Biochemist: The target is a DUF5675 domain-containing protein from a viral metagenome, with this sequence: MNLVILNRYETSKFGTFSRLYTLSPNIFECFALELPWKGNQQNISCIPKDEYEVMFSYSPHFGRVYRVLNVPNRSNILIHSGNYGGDKSQGLISDTYGCILLGRKIGYLHNQKAILLSKFAISDFVKSLNEESFKLIINEVY

The starting minibinder is: MKEIRKILRFLVENGNYEELKEELKKVYPYPSVQEYVDKLSDKEVLEFVKRVFGLEDLEFKKQ

Structure prediction before any mutation:
């Protein structure tokens, strides 16, 4: 079984920032960004910490993506490209309604903390997993 | 995180790789991680700890 760990290490109005580690089949790591935790509320919260099945998919908008399966009370949770995961209720920019964004580095765009080089990170991530399914572990290490 | 890193470091420094695996299972109480960790060699579990917990200075130690 292919295995990926996402360790949430910081959360704020700018989003929930993580380090992501692919443990098998190949070694890979990058950063990830999700929305702030808002009780798993649809469209405004990151998803609950848990173990999830994840399968490779294709999005007309995002291209090659992964889909996180069986998230309680959520649908269409993807791992895809994007830069922002900010709290929209506080006027911040977000590229996600609960999906997980990947990036090679953390930085700032338009004075908002963001994840950068996202399309490269997604490409490398997909390649490291050979487009195969995996188990995703979302854990918190605050 | 600082507390768990101290525990993991102590276990590696004493060559206690079986207990290292048990500590990892406490940090990640998920069936798929437990199955993965159970299959790791002593050197592989050390590499996991070095990467994921930022303990790159650790060296393999035989018990």
């Amino acid at each position: 079984m292919n295995l990926v760990i996402l360790n949430r290490y910081e959360t704020s109005k700018f989003g929930t920032f993580s380090r992501l580690y692919t443990l098998s089949p190949n070694i890979f790591e990058c950063f990830a960004l999700e929305l702030p935790w808002k009780g798993n509320q649809q469209n405004i919260s990151c998803i609950p910490k848990d173990e999830y099945e994840v399968m490779f998919s294709y999005s007309p908008h995002f291209g090659r993506v992964y889909r996180v399966l069986n998230v309680p009370n959520r649908s269409n949770i993807l791992i895809h490209s994007g830069n922002y995961g900010g709290d929209k209720s506080q006027g911040l920019i977000s590229d996600t309604y609960g999906c997980i964004l990947l990036g090679r580095k953390i930085g700032y765009l338009h004075n908002q903390k963001a994840i950068l080089l996202s399309k490269f990170a997604i490409s490398d991530f997909v390649k490291s997993l050979n487009e195969e399914s995996f188990k995703l572990i979302i854990n918190e290490v605050y | 995180m600082k507390e768990i890193r101290k525990i993991l470091r102590f276990l590696v420094e004493n060559g206690n790789y079986e207990e290292l695996k048990e500590e990892l299972k406490k940090v990640y109480p998920y069936p798929s991680v437990q199955e993965y960790v159970d299959k790791l060699s002593d050197k592989e579990v050390l590499e996991f700890v070095k990467r994921v917990f930022g303990l790159e200075d650790l060296e393999f130690k035989k018990q």

Structural biologist: All the structures and binding outcomes here are computational predictions, not measurements.

Biochemist: Could Arg51Lys cost the binder some of its grip on the target?

Structural biologist: Yes, the predicted grip loosens. Arg51, in the binder's fourth helix, lies against target Ile27, hydrogen-bonds to the Phe28 backbone and forms a salt bridge with Glu29. Lysine keeps the bridge and gains a backbone hydrogen bond to target Tyr21, but gives up the other contacts. Positive charge alone seems insufficient here.

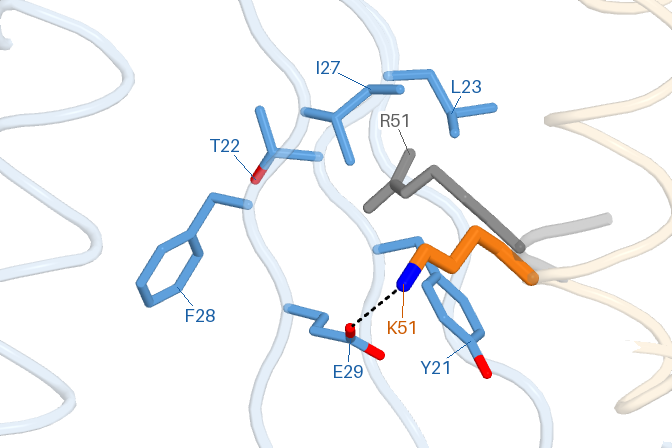
Arg51Lys near target Tyr21, Ile27, Phe28 and Glu29, with the old side chain gray, the new one orange and target residues blue. Each close-up shows one of several predicted models, with close polar atoms joined by dashes; only those that persist from model to model count as bonds in the text.

Biochemist: Does Met1Phe + Val27Ser + Tyr30Val disrupt association with the target?

Structural biologist: Yes, severely, in the prediction, and no reliable pose emerges. Originally, binder Met1 touches target Val141, and the Val27 backbone hydrogen-bonds to target Asn139. Tyr30, in a binder loop, covers target Asp50, Glu51, Ile137 and Asn139. Losing that broad ring could be costly, but the mutations can't be judged separately.

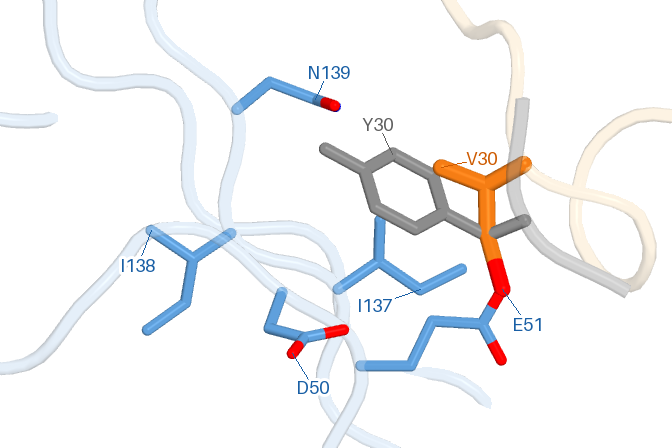
Tyr30Val beside target Asp50, Glu51, Ile137 and Asn139.

Biochemist: Is Tyr28Phe + Tyr30His predicted to be the better binder?

Structural biologist: No, it is predicted far worse, with no dependable placement. The binder's loop residue Tyr28 rests on target Ile5, Asn7 and Asn139 and hydrogen-bonds to Asn7. Phenylalanine removes its hydroxyl, while histidine makes the ring at 30 smaller and more polar. Either could be responsible.

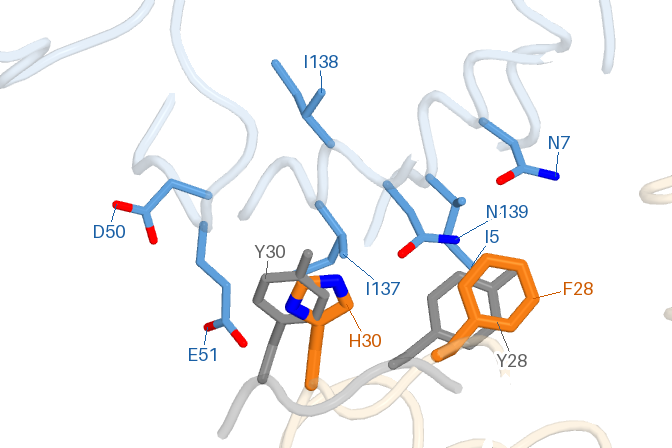
Tyr28Phe + Tyr30His among target Ile5, Asn7, Glu51, Ile137 and Asn139.

Biochemist: Could Arg51Val weaken the hold?

Structural biologist: No, the predicted hold tightens, and this becomes the incumbent. Valine gives up arginine's salt bridge and hydrogen bond but nestles against target Leu23 and Ile27. Binder Glu47 also reaches Ile27, and binder Tyr36 trades target Leu23 for Met1. Since lysine keeps the charge and fares worse, I infer that compact nonpolar packing suits this patch better.

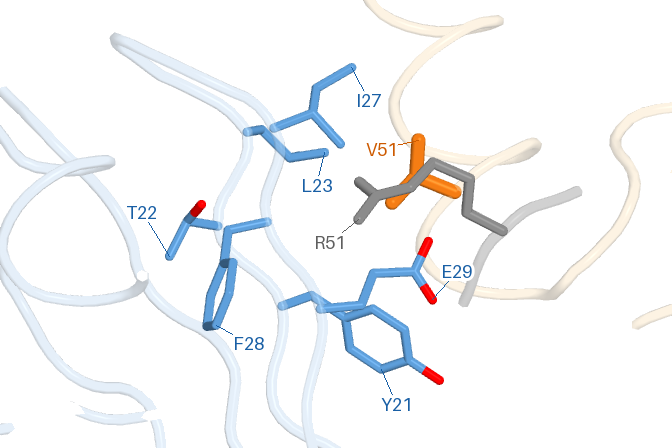
Arg51Val near target Leu23, Ile27 and Glu29.

Biochemist: Does Phe48Leu disturb the association?

Structural biologist: Yes, the predicted association suffers badly. Phe48, also in the fourth helix, spans target Ile5 and Leu23. Leucine reaches only Leu23, which binder Val51 now stops touching. Leucine is hydrophobic too, so the ring's size and shape probably matter.

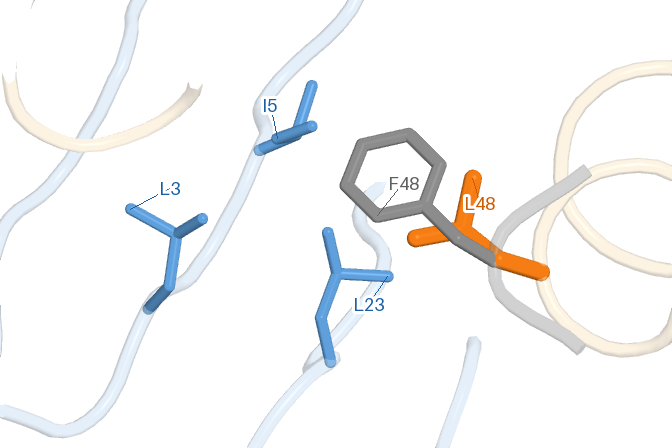
Phe48Leu beside target Leu3, Ile5 and Leu23.

Biochemist: Is Val52Ala expected to bind better?

Structural biologist: No, it is expected to be much worse. Val52, on the same helix, sits against target Tyr21 and Leu23. Alanine loses that packing and makes a backbone hydrogen bond to target Asn7. Binder Ser32 loses its hydrogen bonds to target Glu51, and binder Arg5 approaches the similarly charged target Arg19. Trimming the valine seems to let the whole binder shift.

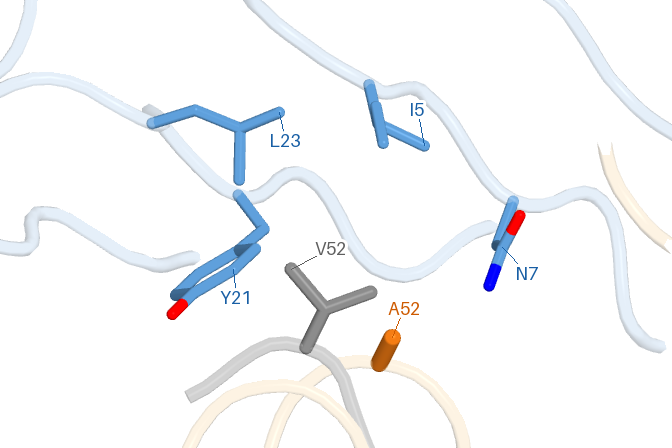
Val52Ala near target Ile5, Asn7, Tyr21 and Leu23.

Biochemist: Could Tyr30Glu + Tyr36Phe cost some grip?

Structural biologist: Yes, the computed loss is large, and the pose becomes uncertain. Tyr36, in the binder's third helix, touches target Met1 and Leu3, and phenylalanine preserves its ring. Glutamate at 30 puts a negative charge where tyrosine meets target Asp50 and Glu51. I suspect repulsion and lost packing there, though this pair can't establish that.

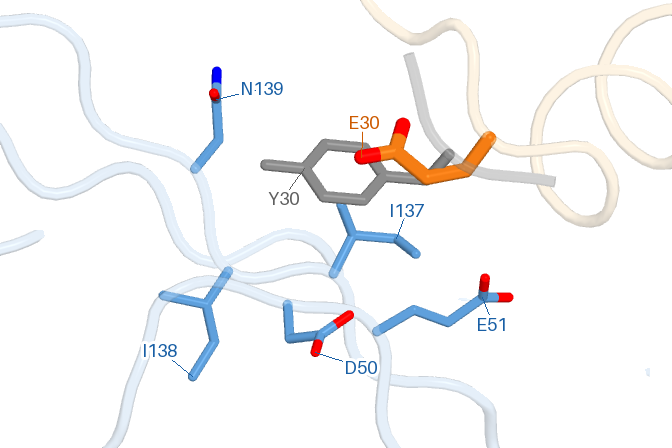
Tyr30Glu beside target Asp50, Glu51 and Ile137.

Biochemist: Does Tyr30Phe + Glu47Gln disrupt the association?

Structural biologist: No, association is predicted to improve, and both mutations join Val51 in the incumbent. Phe30 covers the same target residues as tyrosine, without the hydrogen bonds to Asn139 and the Ile138 backbone, so those appear dispensable. Gln47, in the fourth helix, drops a charge and still touches target Ile27. Binder Val27 regains its backbone hydrogen bond to Asn139. Neither mutation can take sole credit.

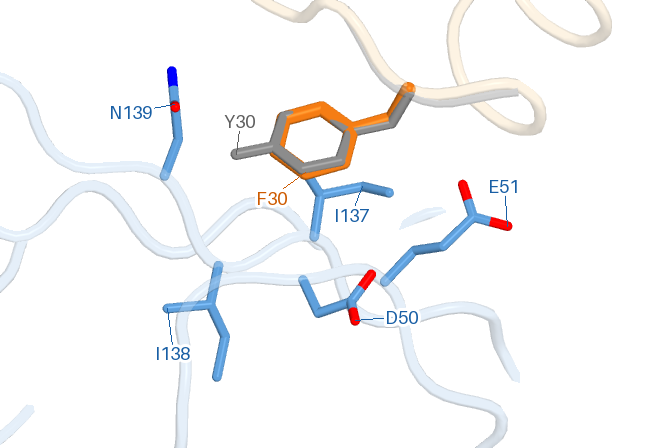
Tyr30Phe against target Asp50, Glu51, Ile137, Ile138 and Asn139.

Biochemist: Is Ser32Ala + Tyr36Phe the better predicted binder?

Structural biologist: No, it is predicted comparable, so the incumbent stays. In the third helix, alanine loses serine's side-chain hydrogen bonds to target Glu51 and Lys135, but keeps the backbone bond to Glu51 and touches Lys135 and Met1. Phe36 keeps target Leu3 and exchanges Met1 for Leu23 and Ser24, while binder Gln47 and Val51 lose some packing. The gains and losses may balance.

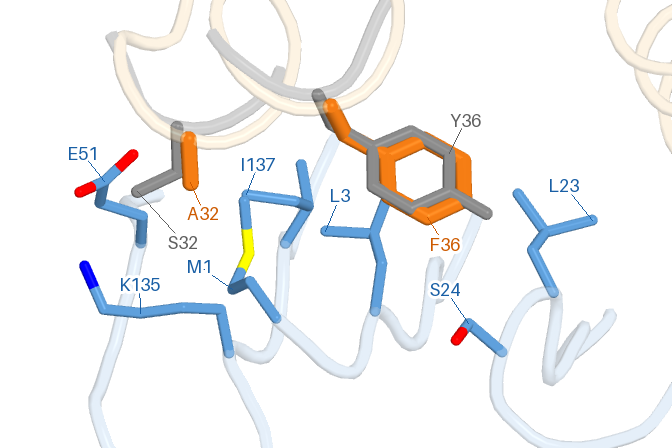
Ser32Ala + Tyr36Phe near target Met1, Leu3, Leu23, Glu51 and Lys135.

Biochemist: Could Ser32Asp + Tyr36Ile + Val51Tyr loosen the grip?

Structural biologist: Yes, the predicted grip is far weaker, with no credible pose. Aspartate brings negative charge toward target Glu51, isoleucine removes the ring lying on target Met1 and Leu3, and tyrosine adds bulk where valine fits against target Tyr21, Leu23 and Ile27. Any of these might do the damage.

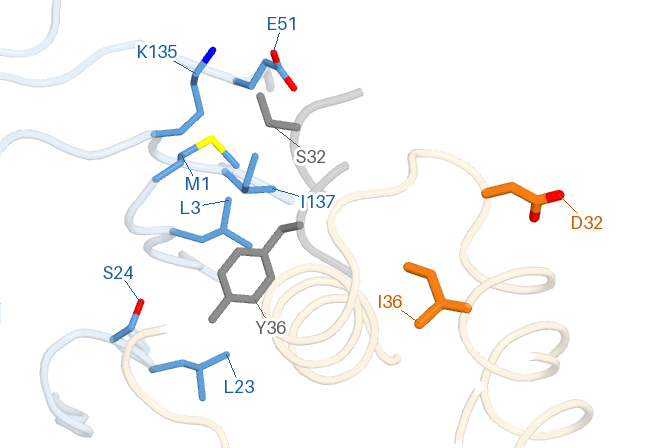
Ser32Asp + Tyr36Ile, laid onto the earlier design's pose, near target Met1, Leu3, Glu51 and Lys135.

Biochemist: Does Ser32Ala alone disrupt association?

Structural biologist: No, predicted association is essentially unaffected, and the incumbent stands. Alanine retains the backbone hydrogen bond to target Glu51 and the packing on Lys135. The serine hydroxyl apparently adds little, perhaps because water serves its charged partners about as well.

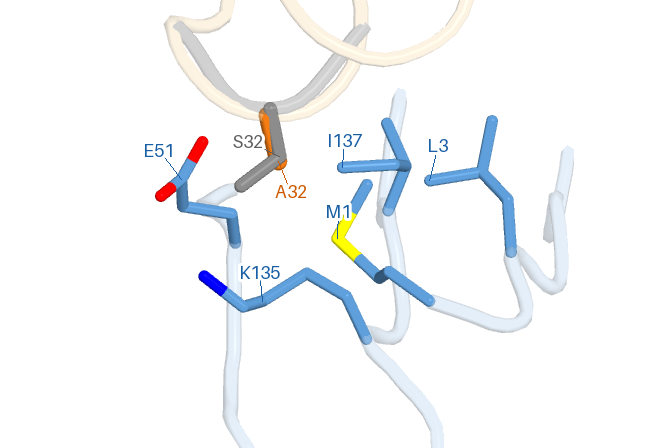
Ser32Ala beside target Glu51 and Lys135.

Biochemist: Is Tyr28His + Ser32Tyr predicted to bind better?

Structural biologist: No, it is predicted far worse. His28 only grazes target Asn139, giving up tyrosine's contacts with Ile5 and Asn7. Tyr32 touches target Lys135 but makes no hydrogen bond to Glu51, even through its backbone. Binder Val52 also leaves target Leu23. Both mutated sites lose contacts, so I can't apportion the blame.

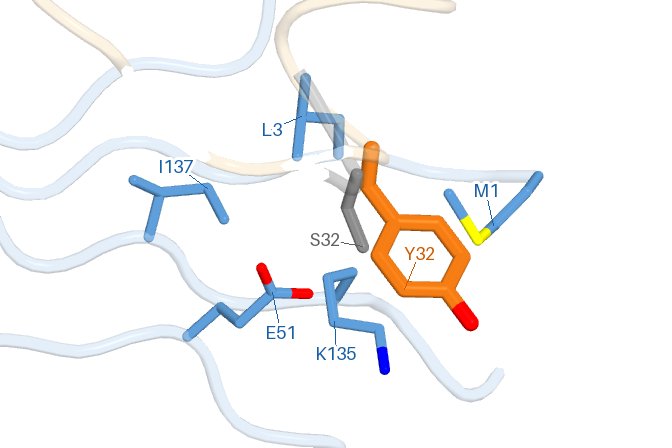
Ser32Tyr near target Glu51, Lys135 and Ile137.

Biochemist: Could Ser32Ala + Gln34Lys + Glu56Lys cost the binder some grip?

Structural biologist: No, the modelled grip tightens, and all three enter the incumbent. Ala32 keeps its backbone bond to target Glu51 and its contact with Lys135. Position 34, in the third helix, has no lasting target contact before or after. In the loop beyond the fourth helix, Lys56 forms a salt bridge with target Glu29, where glutamate had no steady partner. Binder Pro31 and Glu35 also gain contacts with target Glu51 and Met1, respectively. Ser32Ala alone is neutral, so the lysines probably contribute. The bridge is a plausible reason, but neither lysine is tested alone.

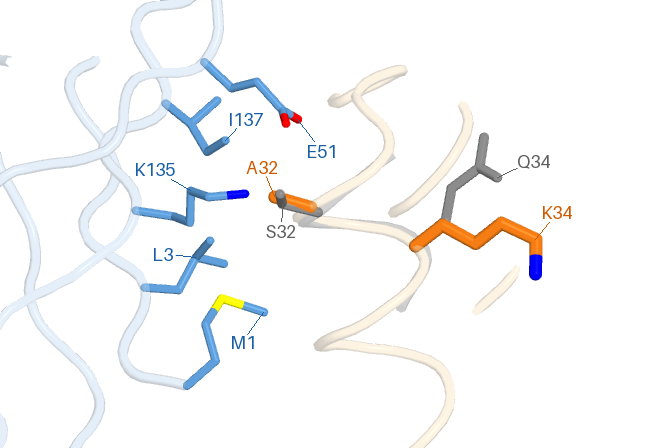
Ser32Ala + Gln34Lys, with target Met1, Glu51 and Lys135.

Biochemist: Does Phe30Thr disrupt the association?

Structural biologist: Yes, predicted association weakens. Threonine touches and hydrogen-bonds to target Glu51, but abandons the ring's contacts with Asp50, Ile137 and Asn139. Binder Val27 loses its backbone bond to Asn139, and binder Tyr28 its packing on Asn7. A small polar group seems a poor substitute for that broad surface.

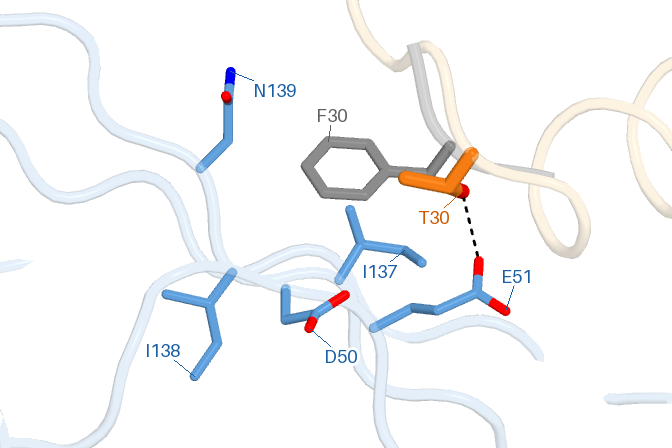
Phe30Thr beside target Asp50, Glu51, Ile137 and Asn139.

Biochemist: Is Phe30Met + Val52Ala the better binder in the predictions?

Structural biologist: No, it comes out far worse, without a trustworthy pose. Flexible methionine replaces the ring over target Ile137, and alanine shortens a side chain that touches target Ile5, Tyr21 and Leu23. Val52Ala is very damaging by itself in an earlier design, so this says little about methionine.

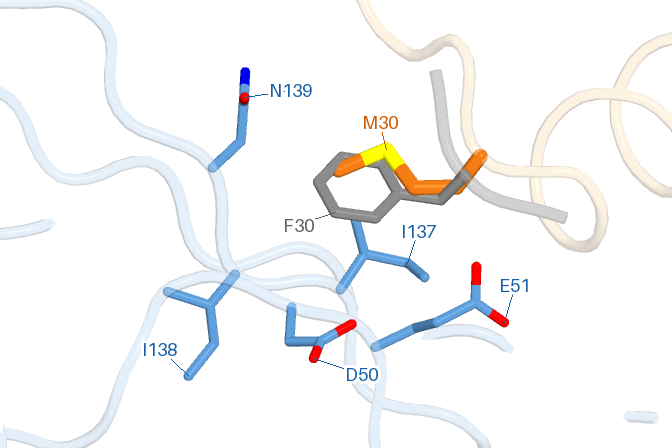
Phe30Met near target Asp50, Ile137 and Asn139.

Biochemist: Could Phe30Val + Ala32Lys + Val33Ile weaken the grip?

Structural biologist: Yes, drastically, according to the prediction, which finds no convincing pose. Valine removes the ring, lysine puts a long, positive side chain beside target Lys135, and isoleucine enlarges the third-helix residue resting on target Ile137. Lost packing, repulsion and crowding are all possible.

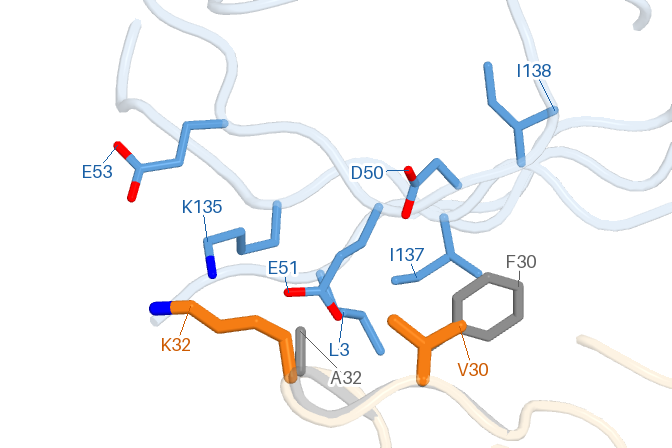
Phe30Val + Ala32Lys, laid onto the earlier design's pose, near target Asp50, Glu51, Lys135 and Ile137.

Biochemist: Does Phe30Asp disturb the association?

Structural biologist: Yes, predicted association is badly disrupted, and the binder can't be placed with confidence. Like threonine, aspartate lacks the ring that covers target Ile137 and Asn139. It also brings negative charge toward target Asp50 and Glu51, which may explain the larger penalty.

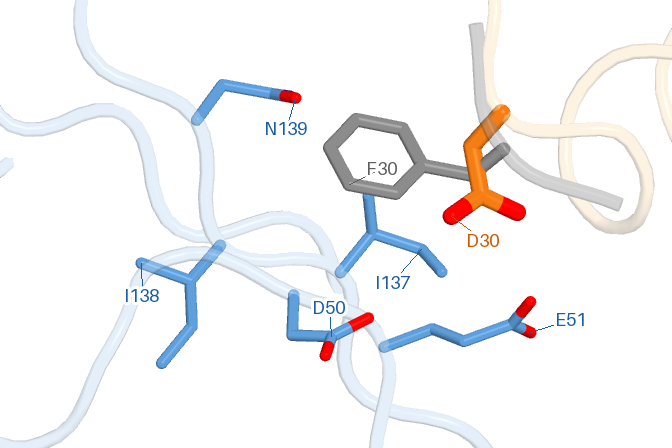
Phe30Asp beside target Asp50, Glu51, Ile137 and Asn139.

Biochemist: Is Glu35His predicted to be the better binder?

Structural biologist: No, it is predicted comparable, and the incumbent remains. Glu35, in the third helix, leans on target Met1, which histidine only brushes. That contact probably contributes little.

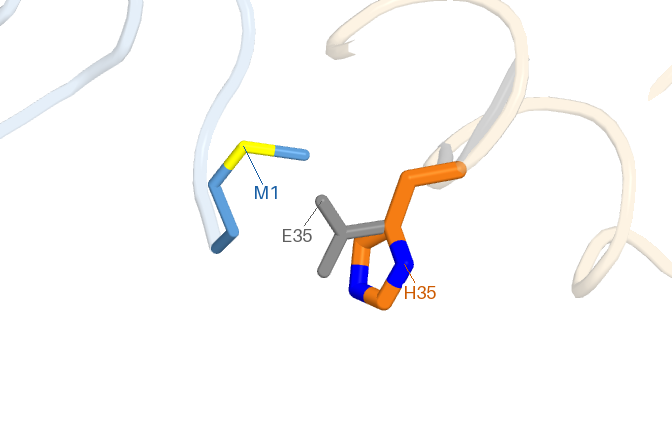
Glu35His beside target Met1.

Biochemist: Which design is best overall?

Structural biologist: The one carrying Tyr30Phe + Ser32Ala + Gln34Lys + Glu47Gln + Arg51Val + Glu56Lys. It is predicted to bind far better than the starting design, with a confidently modelled interface. Its sequence is: MKEIRKILRFLVENGNYEELKEELKKVYPFPAVKEYVDKLSDKEVLQFVKVVFGLKDLEFKKQ

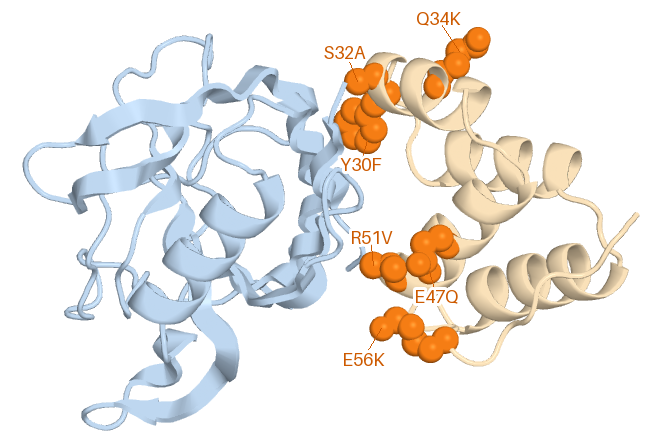
The whole final complex, with the target pale blue, the binder pale orange and the side chains that differ from the start as orange spheres.

Biochemist: What does this target want from a binder?

Structural biologist: The predictions favor well-fitted nonpolar packing in two regions. On the target's Ile5, Tyr21, Leu23 and Ile27 patch, they favor phenylalanine at binder position 48 and valines at 51 and 52. Around target Asp50, Ile137 and Asn139, they favor an aromatic ring at binder position 30, either phenylalanine or tyrosine.

Binder position 32 does well with serine or alanine, both of which keep the backbone hydrogen bond to target Glu51. Tyr28 against target Asn7 looks worth keeping, and Lys56 opposite target Glu29 looks helpful, though neither is assessed alone. Position 36 appears to accept tyrosine or phenylalanine, and 35 tolerates histidine.

The predictions argue against shrinking binder residues 48 or 52, using lysine at 51, or putting a small polar or acidic residue at 30. Bulky or charged residues at 32 are also suspect, though they appear only alongside other mutations.